The target was Fe2+ transport system protein A from an unclassified member of the Rhodospirillaceae.

Target sequence: MQNSQMEALTLADLGPGQSGCVVKVADDALGHNLAAMGLVRGATVSLNRTAPMGNPRIYAIKGYQLSLRNEDARKVLLRLS

Starting nanobody, numbered sequentially along its chain: QVQLVESGGGPVEAGGSLRLSCAASGRTADRYAYAWFRQAPGKEREFLSVLIGSYDIISIADSVKGRFTMSRDPAKITVYLQMNGLKPEDTAVYYCAAVAEEDAPYLFDPSSYDDWGQGTQVTVSS

Co-folded model of the target and the binder:
Amino acid sequence: MQNSQMEALTLADLGPGQSGCVVKVADDALGHNLAAMGLVRGATVSLNRTAPMGNPRIYAIKGYQLSLRNEDARKVLLRLS
Amino acid sequence: QVQLVESGGGPVEAGGSLRLSCAASGRTADRYAYAWFRQAPGKEREFLSVLIGSYDIISIADSVKGRFTMSRDPAKITVYLQMNGLKPEDTAVYYCAAVAEEDAPYLFDPSSYDDWGQGTQVTVSS
């Protein structure tokens, strides 16, 4: 296992009411679209609520609510804040 | 280029509900973002909601969260804005807008959108 980067958290790892700061988003079309919605390095994001089945989850970014499926949220790396 | 036609506006009593539709037609890219904006008299266009259909990503402005919901019927290339608990402050012309997903630099800004509908008037009486 190279350099153990498994210590990084993803957006999907947030618990209720927790906040994180975006460290990295996937370098692909999804990442481009998330950046266009303000989900960029340095942005603060928190978990607002979860659908009854646990997926998708509703996240809060300053001024907006963002609905993401867990598979897409796992592509957003965070640092807890 | 897409052609966008809004419908479903009209007068409504405070506390009431309306469902706006935006029908897309013409030559479309495979991947489009669709947004709803509104403009009250004397004000600038206000972002309400955006949908990126390729990933089922929806964002909605805090000012209308819990009252407005965006959705889409991909089979008909139609997006909807369900508006509940309407207030006189919601009186405005409501616009649908579209942009190819790869071309949008910031989806909350009206200047990012290439195609706009004609608008539909919503008037909420007290």
């Amino acid at each position: 296992m190279q350099n153990s980067q498994m210590e990084a958290l993803t957006l999907a790892d947030l618990g209720p009411g927790q906040s994180g700061c975006v460290v990295k988003v996937a370098d692909d079309a999804l990442g481009h679209n998330l950046a266009a919605m303000g989900l960029v390095r340095g942005a603060t994001v928190s978990l607002n609520r979860t659908a009854p089945m646990g997926n998708p989850r509703i996240y809060a970014i300053k001024g907006y609510q963002l609905s993401l499926r867990n598979e897409d949220a796992r592509k957003v790396l965070l640092r807890l804040s | 280029q897409v052609q966008l036609v809004e419908s479903g506006g009209g007068p409504v009593e405070a506390g009431g509900s309306l469902r706006l539709s935006c029908a897309a037609s013409g030559r479309t890219a495979d991947r489009y973002a669709y947004a709803w904006f509104r403009q009250a008299p004397g004000k600038e266009r206000e972002f309400l909601s955006v949908l990126i259909g390729s990933y089922d990503i929806i964002s909605i402005a805090d000012s209308v969260k819990g009252r407005f919901t965006m959705s889409r019927d991909p089979a008909k290339i139609t997006v909807y804005l369900q508006m509940n608990g309407l207030k006189p402050e919601d009186t405005a012309v409501y616009y649908c807008a579209a942009v190819a997903e790869e071309d949008a630099p910031y989806l909350f800004d009206p200047s990012s959108y290439d195609d706009w509908g004609q608008g539909t008037q919503v008037t909420v009486s007290s």

All structures and binding effects described here were predicted by computation, not measured in a laboratory.

The first mutant carried E101D in CDR3 and, compared with its parent, the starting design, was computed to be strongly negative for binding. Binder E101 had only grazed the target's helical residues H32 and N33, yet with aspartate no reliable complex was predicted. The charge was kept and the side chain shortened by one methylene, so reach or loop shape may have mattered.

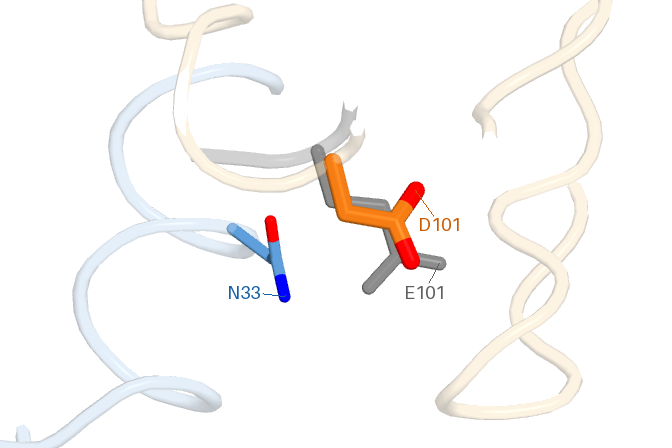
E101D laid onto the parent's pose near target N33, with the old side chain gray, the new one orange and target residues blue. Here and below, any dashes link polar atoms that lie close in one sampled model; the discussion ignores those that don't recur across predictions.

The R31W mutant, altered in CDR1, was predicted to reduce affinity sharply. Binder R31 had made only glancing contact with target A29, and the tryptophan version had no dependable placement on the target. A flexible, charged side chain had become a rigid aromatic one, but so faint a contact did not explain the size of the loss.

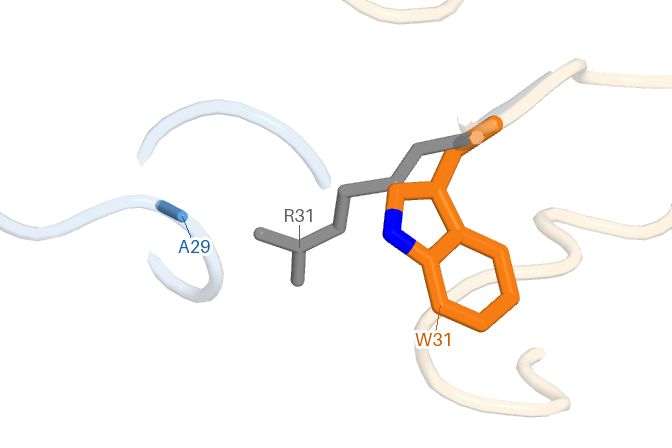
R31W beside target A29.

The CDR3 substitution F108W was expected to weaken the complex greatly. Binder F108 had rested against target M37 and Y64, bridging a helix and a strand with a ring well suited to methionine and tyrosine. Tryptophan left the binding mode uncertain, perhaps because its fused rings were too broad for that space.

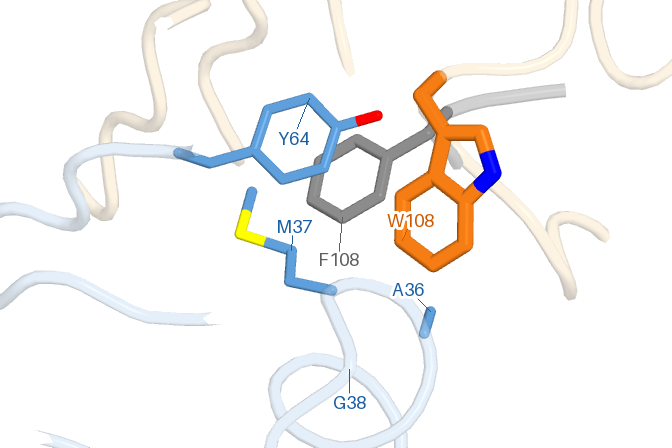
F108W with target A36, M37, G38 and Y64.

R31I was predicted to make the binder far less potent than the parent. Isoleucine, like tryptophan, gave no trustworthy pose in place of the arginine that had brushed target A29. With both hydrophobic replacements faring badly, the arginine's charge or polarity may have served the binder in a way the contacts did not reveal.

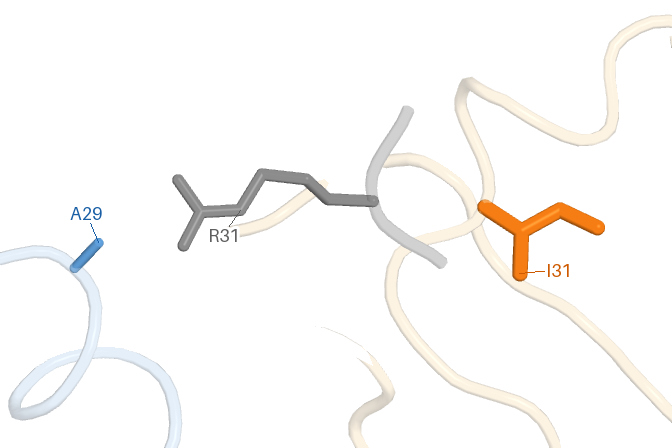
R31I on the parent's pose, near target A29.

Carrying Y55L in CDR2, the binder was severely impaired in predicted binding. Its tyrosine had lain against target A29 and L30 and hydrogen-bonded to the L30 backbone. Leucine offered hydrophobic surface but neither a flat ring nor a hydroxyl, and no convincing complex emerged. Grease alone was apparently not enough here.

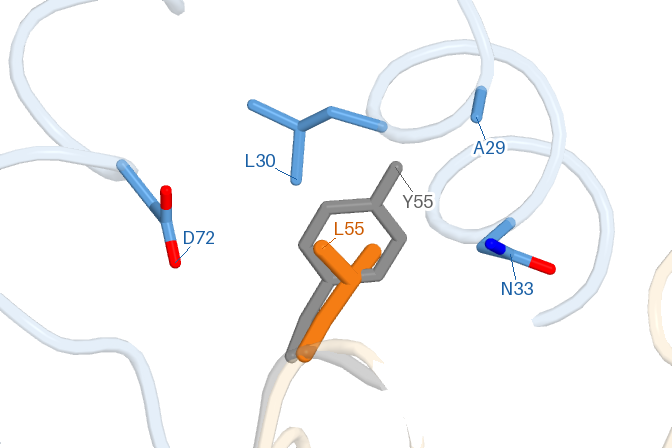
Y55L with target A29, L30, N33 and D72.

Computed against the parent, I52K in CDR2 was strongly unfavorable for binding. Binder I52 had packed against N33 and M37 on the target helix, whereas the lysine mutant could not be placed with any certainty. Burying a charge beside methionine, with no acidic partner among those contacts, was a likely cost.

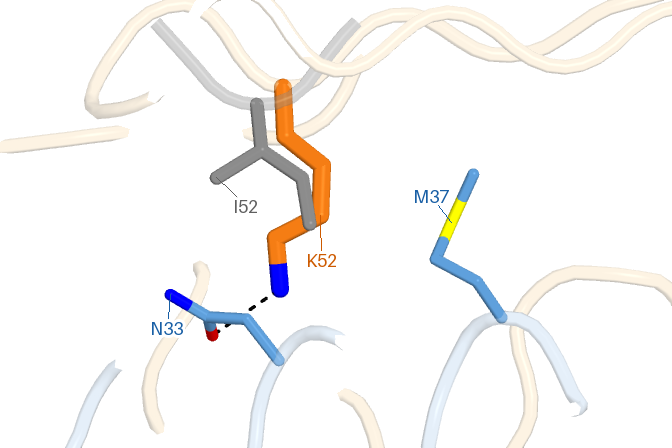
I52K against target N33 and M37.

The F108A mutant was classed as strongly affinity-reducing in the predictions. Alanine removed the binder's ring from target M37 and Y64, and no well-defined pose remained. Taken with F108W, this suggested a space that needed filling by something close to the size of a six-membered ring.

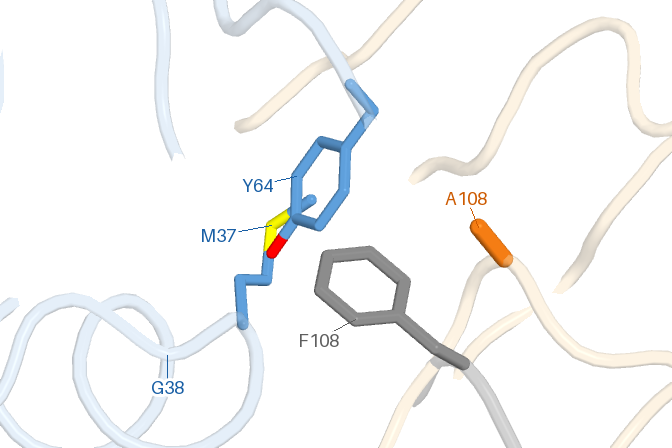
F108A with target M37, G38 and Y64.

G53W, in CDR2, was expected to strengthen the complex, and this mutant became the parent. Neither the glycine nor the tryptophan touched the target consistently, so direct contacts did not account for the gain. Replacing glycine restricts the backbone, and one possibility was that this steadied the loop bearing binder I52 and Y55.

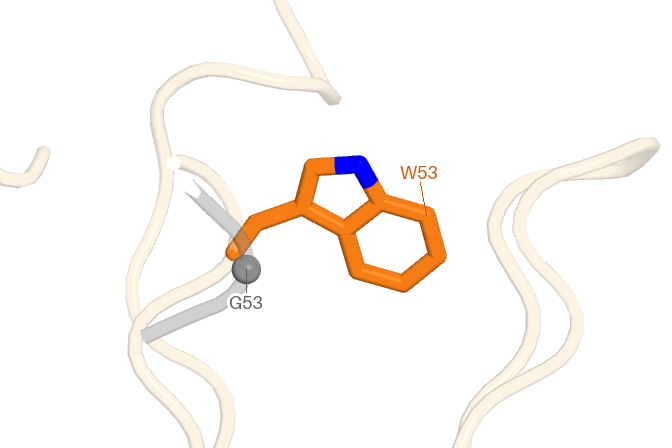
G53W, with no target residue near enough to be drawn.

F108Y was predicted to render the binder more potent than its G53W parent, and it too was carried forward. Tyrosine kept the phenylalanine's packing against target M37 and Y64 and added a hydrogen bond to the M37 backbone. Carbonyls at the end of a helix often lack partners, which may be why a hydroxyl on a ring of the same size helped where tryptophan and alanine had not.

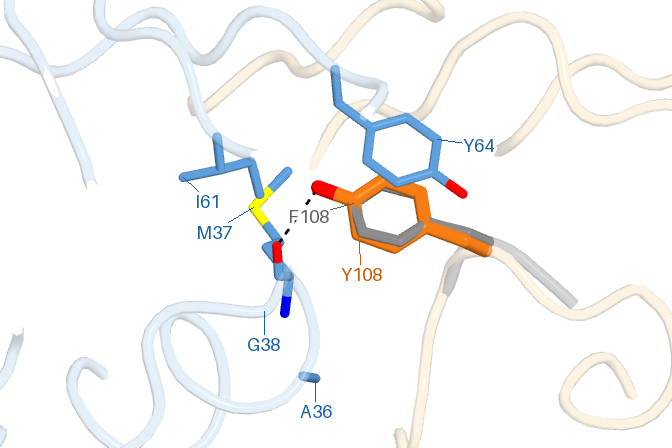
F108Y with target A36, M37, G38, I61 and Y64.

With A104V in CDR3, the binder was modelled as much weaker than the parent, which now held G53W and F108Y. Valine preserved the hydrogen bond from this position's backbone to target H32 and gained packing against target A36. Elsewhere, however, binder D62 lost a hydrogen bond to target Q65. The branched side chain may have nudged the binder out of its best fit, a reminder that an added contact need not be a net gain.

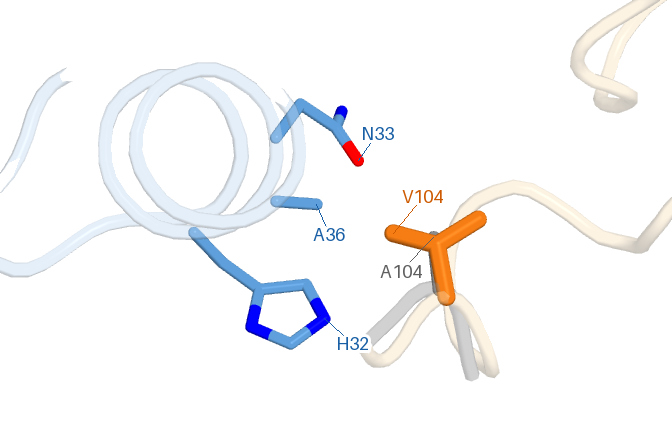
A104V with target H32, N33 and A36.

The computed effect of Y55F was a large loss of binding. In this parent, binder Y55 packed against target L30, hydrogen-bonded to the L30 backbone, and used its own backbone to bond to target R69. Phenylalanine lacked only the hydroxyl, yet no reliable pose was found, pointing to the bond with L30 as an important anchor.

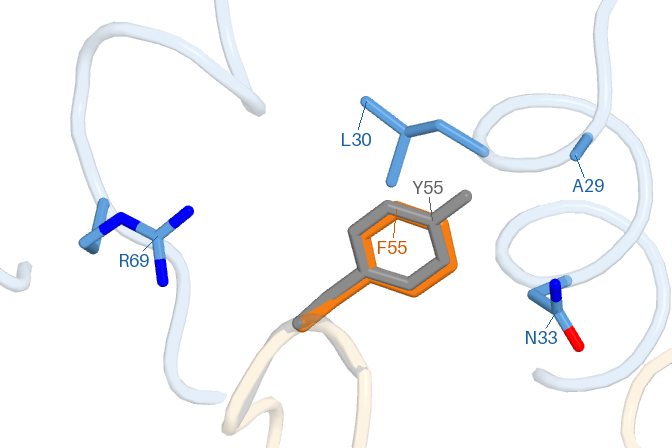
Y55F on the parent's pose, with target A29, L30, N33 and R69.

The Y55E mutant was likewise predicted to lower affinity steeply. The tyrosine's contacts with target L30 and R69 gave way to an unresolved binding mode. Glutamate was polar, but its carboxylate could not donate a hydrogen bond to a backbone carbonyl as a hydroxyl can, and it was probably a poor neighbor for leucine.

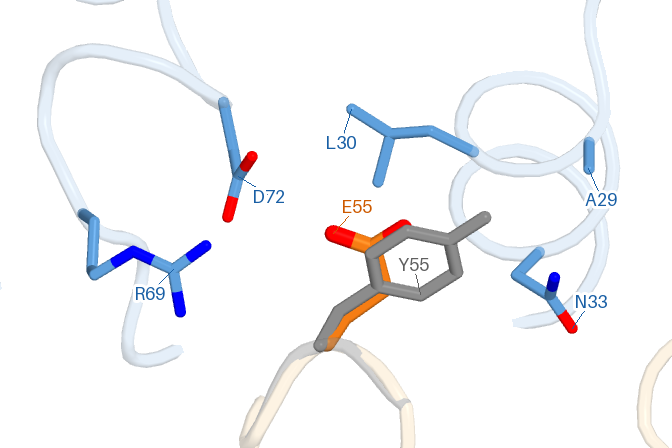
Y55E on the parent's pose, with target A29, L30, N33, R69 and D72.

Y106W, in CDR3, was expected to leave the complex about as strong as before, and the parent was retained. Binder Y106 had skimmed target A36 and Y64, while tryptophan settled against the target's loop residue G38. Meanwhile, binder S59 lost its hydrogen bond to the backbone of target Q65. Position 106 seemed to have room for a larger ring without profiting from it.

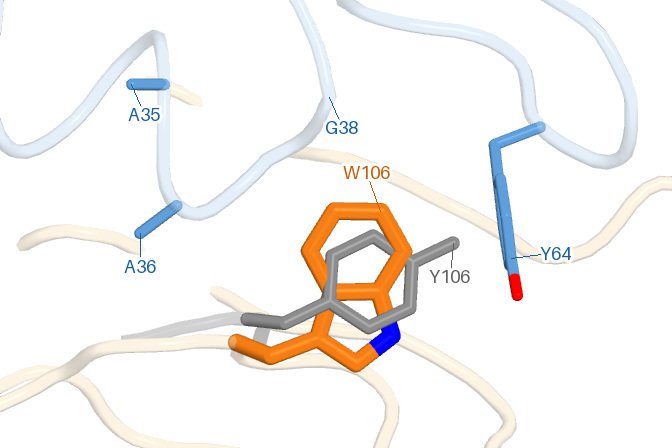
Y106W with target A35, A36, G38 and Y64.

S59T, in CDR2, was predicted to leave the binder far less potent. The serine had hydrogen-bonded to the backbone of target Q65, and threonine yielded no credible complex despite keeping a hydroxyl. Since Y106W had lost that bond at little cost, crowding by the extra methyl against the target strand seemed the likelier cause.

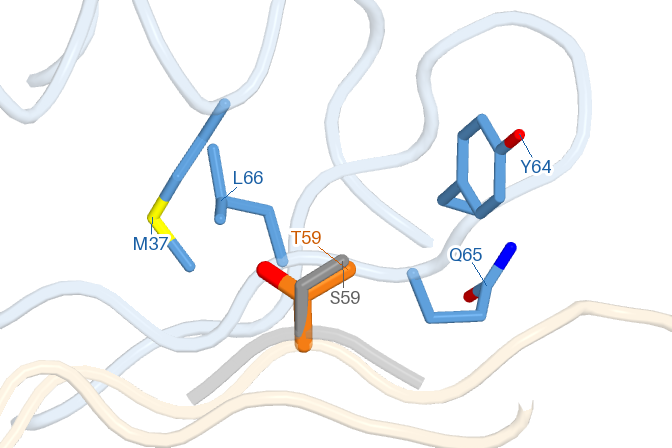
S59T on the parent's pose, with target M37, Y64, Q65 and L66.

Bearing P105L in CDR3, the binder fell far below the parent in predicted binding. Its proline had only lightly touched target A36, and the leucine mutant had no dependable pose. A longer hydrophobic side chain may have been hard to accommodate so close to the target helix.

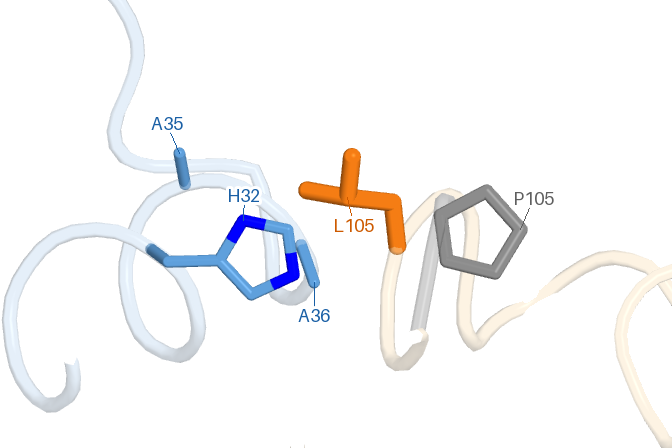
P105L on the parent's pose, with target H32, A35 and A36.

V50D, in CDR2, was computed to be strongly negative for binding relative to the parent. Binder V50 had by now only marginal contact with target M37, but aspartate left the complex poorly defined. A charge was probably unwelcome in these nonpolar surroundings, whether at the interface or within the nanobody itself.

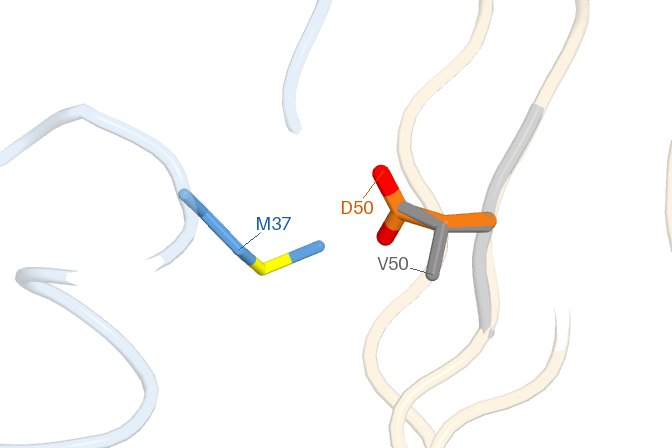
V50D on the parent's pose, near target M37.

The V50T mutant also showed a large drop in predicted affinity. Threonine made no consistent target contact where valine had brushed M37, and the binder shifted on the target. Binder I60 lost its packing against target Q65, and binder D62 lost its hydrogen bond to that residue. Because threonine nearly matches valine in shape, both substitutions suggested that position 50 needed to stay nonpolar.

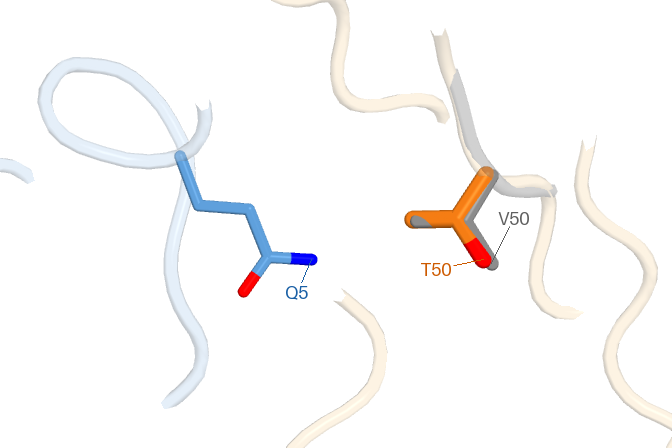
V50T with the parent laid onto the new pose, near target Q5.

Y55W was expected to weaken the complex severely. With tryptophan replacing the tyrosine that had engaged target L30 and R69, the binder had no clear position. Indole can donate a hydrogen bond, but from a different place on a bulkier ring. All the substitutions here were consistent with a need for tyrosine's particular pairing of ring and hydroxyl.

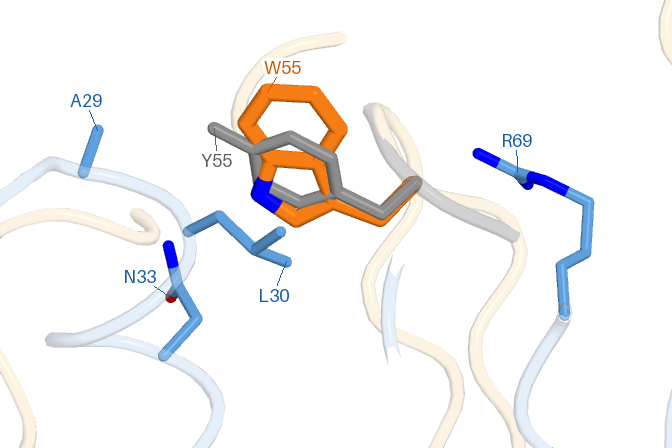
Y55W on the parent's pose, with target A29, L30, N33 and R69.

P105S was predicted to make the binder more potent than the parent and was kept. Serine, like proline, only grazed target A36, and the contact changes lay elsewhere. The backbones of binder E101 and E102 gained hydrogen bonds to target H32, and binder Y55 regained packing against target A29, although binder S59 lost its bond to the Q65 backbone. A small, polar residue may have freed CDR3 to settle around H32 without the bulk that leucine had brought.

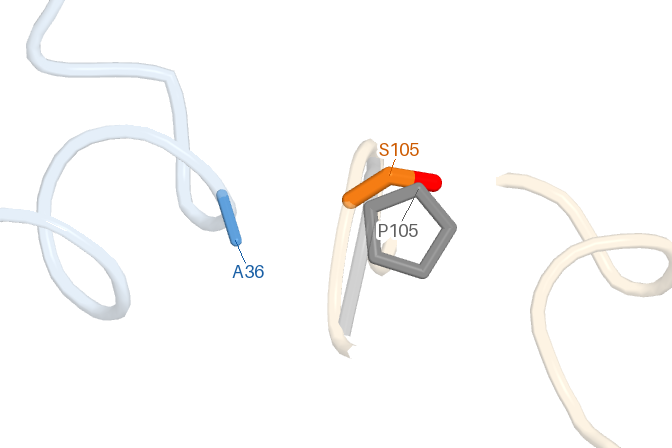
P105S beside target A36.

The best design thus combined G53W, F108Y and P105S. It had a confidently modelled interface and was predicted to bind far better than the starting nanobody.

Final sequence: QVQLVESGGGPVEAGGSLRLSCAASGRTADRYAYAWFRQAPGKEREFLSVLIWSYDIISIADSVKGRFTMSRDPAKITVYLQMNGLKPEDTAVYYCAAVAEEDASYLYDPSSYDDWGQGTQVTVSS

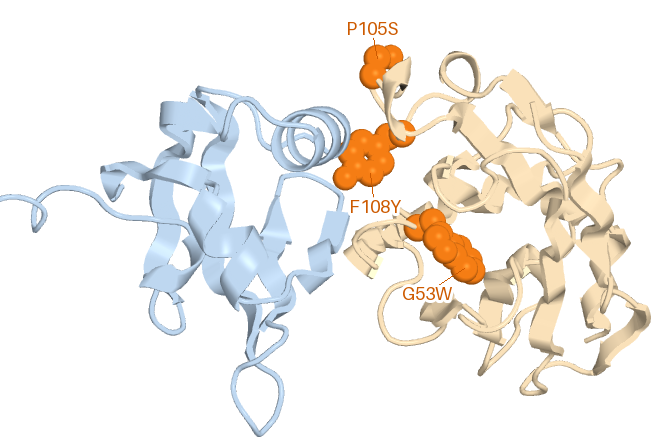
The whole final complex, with the target pale blue, the binder pale orange and the side chains that differ from the start as orange spheres.

Overall, the predictions favored a binder that gripped both the target's A29–M37 helix and its Y64–L68 strand. Along the helix, they favored tyrosine at binder 55 to bond to the L30 backbone, and tyrosine at 108 to bond to the M37 backbone while packing against M37 and Y64. Nonpolar binder residues I52 and I57 also covered M37, and L107 lay against A36. Backbone hydrogen bonds carried much of the rest: binder I58, I60 and D62 paired with target S67, Q65 and G63, while binder E101, E102 and A104 engaged target H32. Binder F47 and K65 added packing against target Y64 and Q65, respectively.

The predictions also favored small side chains at binder 59, 104 and 105, with serine preferred to proline at 105, and tryptophan over glycine at 53, away from direct contact. They argued against polarity at 50, a positive charge at 52, any of the tested replacements for Y55, and either tryptophan or alanine at 108. Binder R31 and E101 were best left alone, since even residues with little side-chain contact proved sensitive in the modelled complex.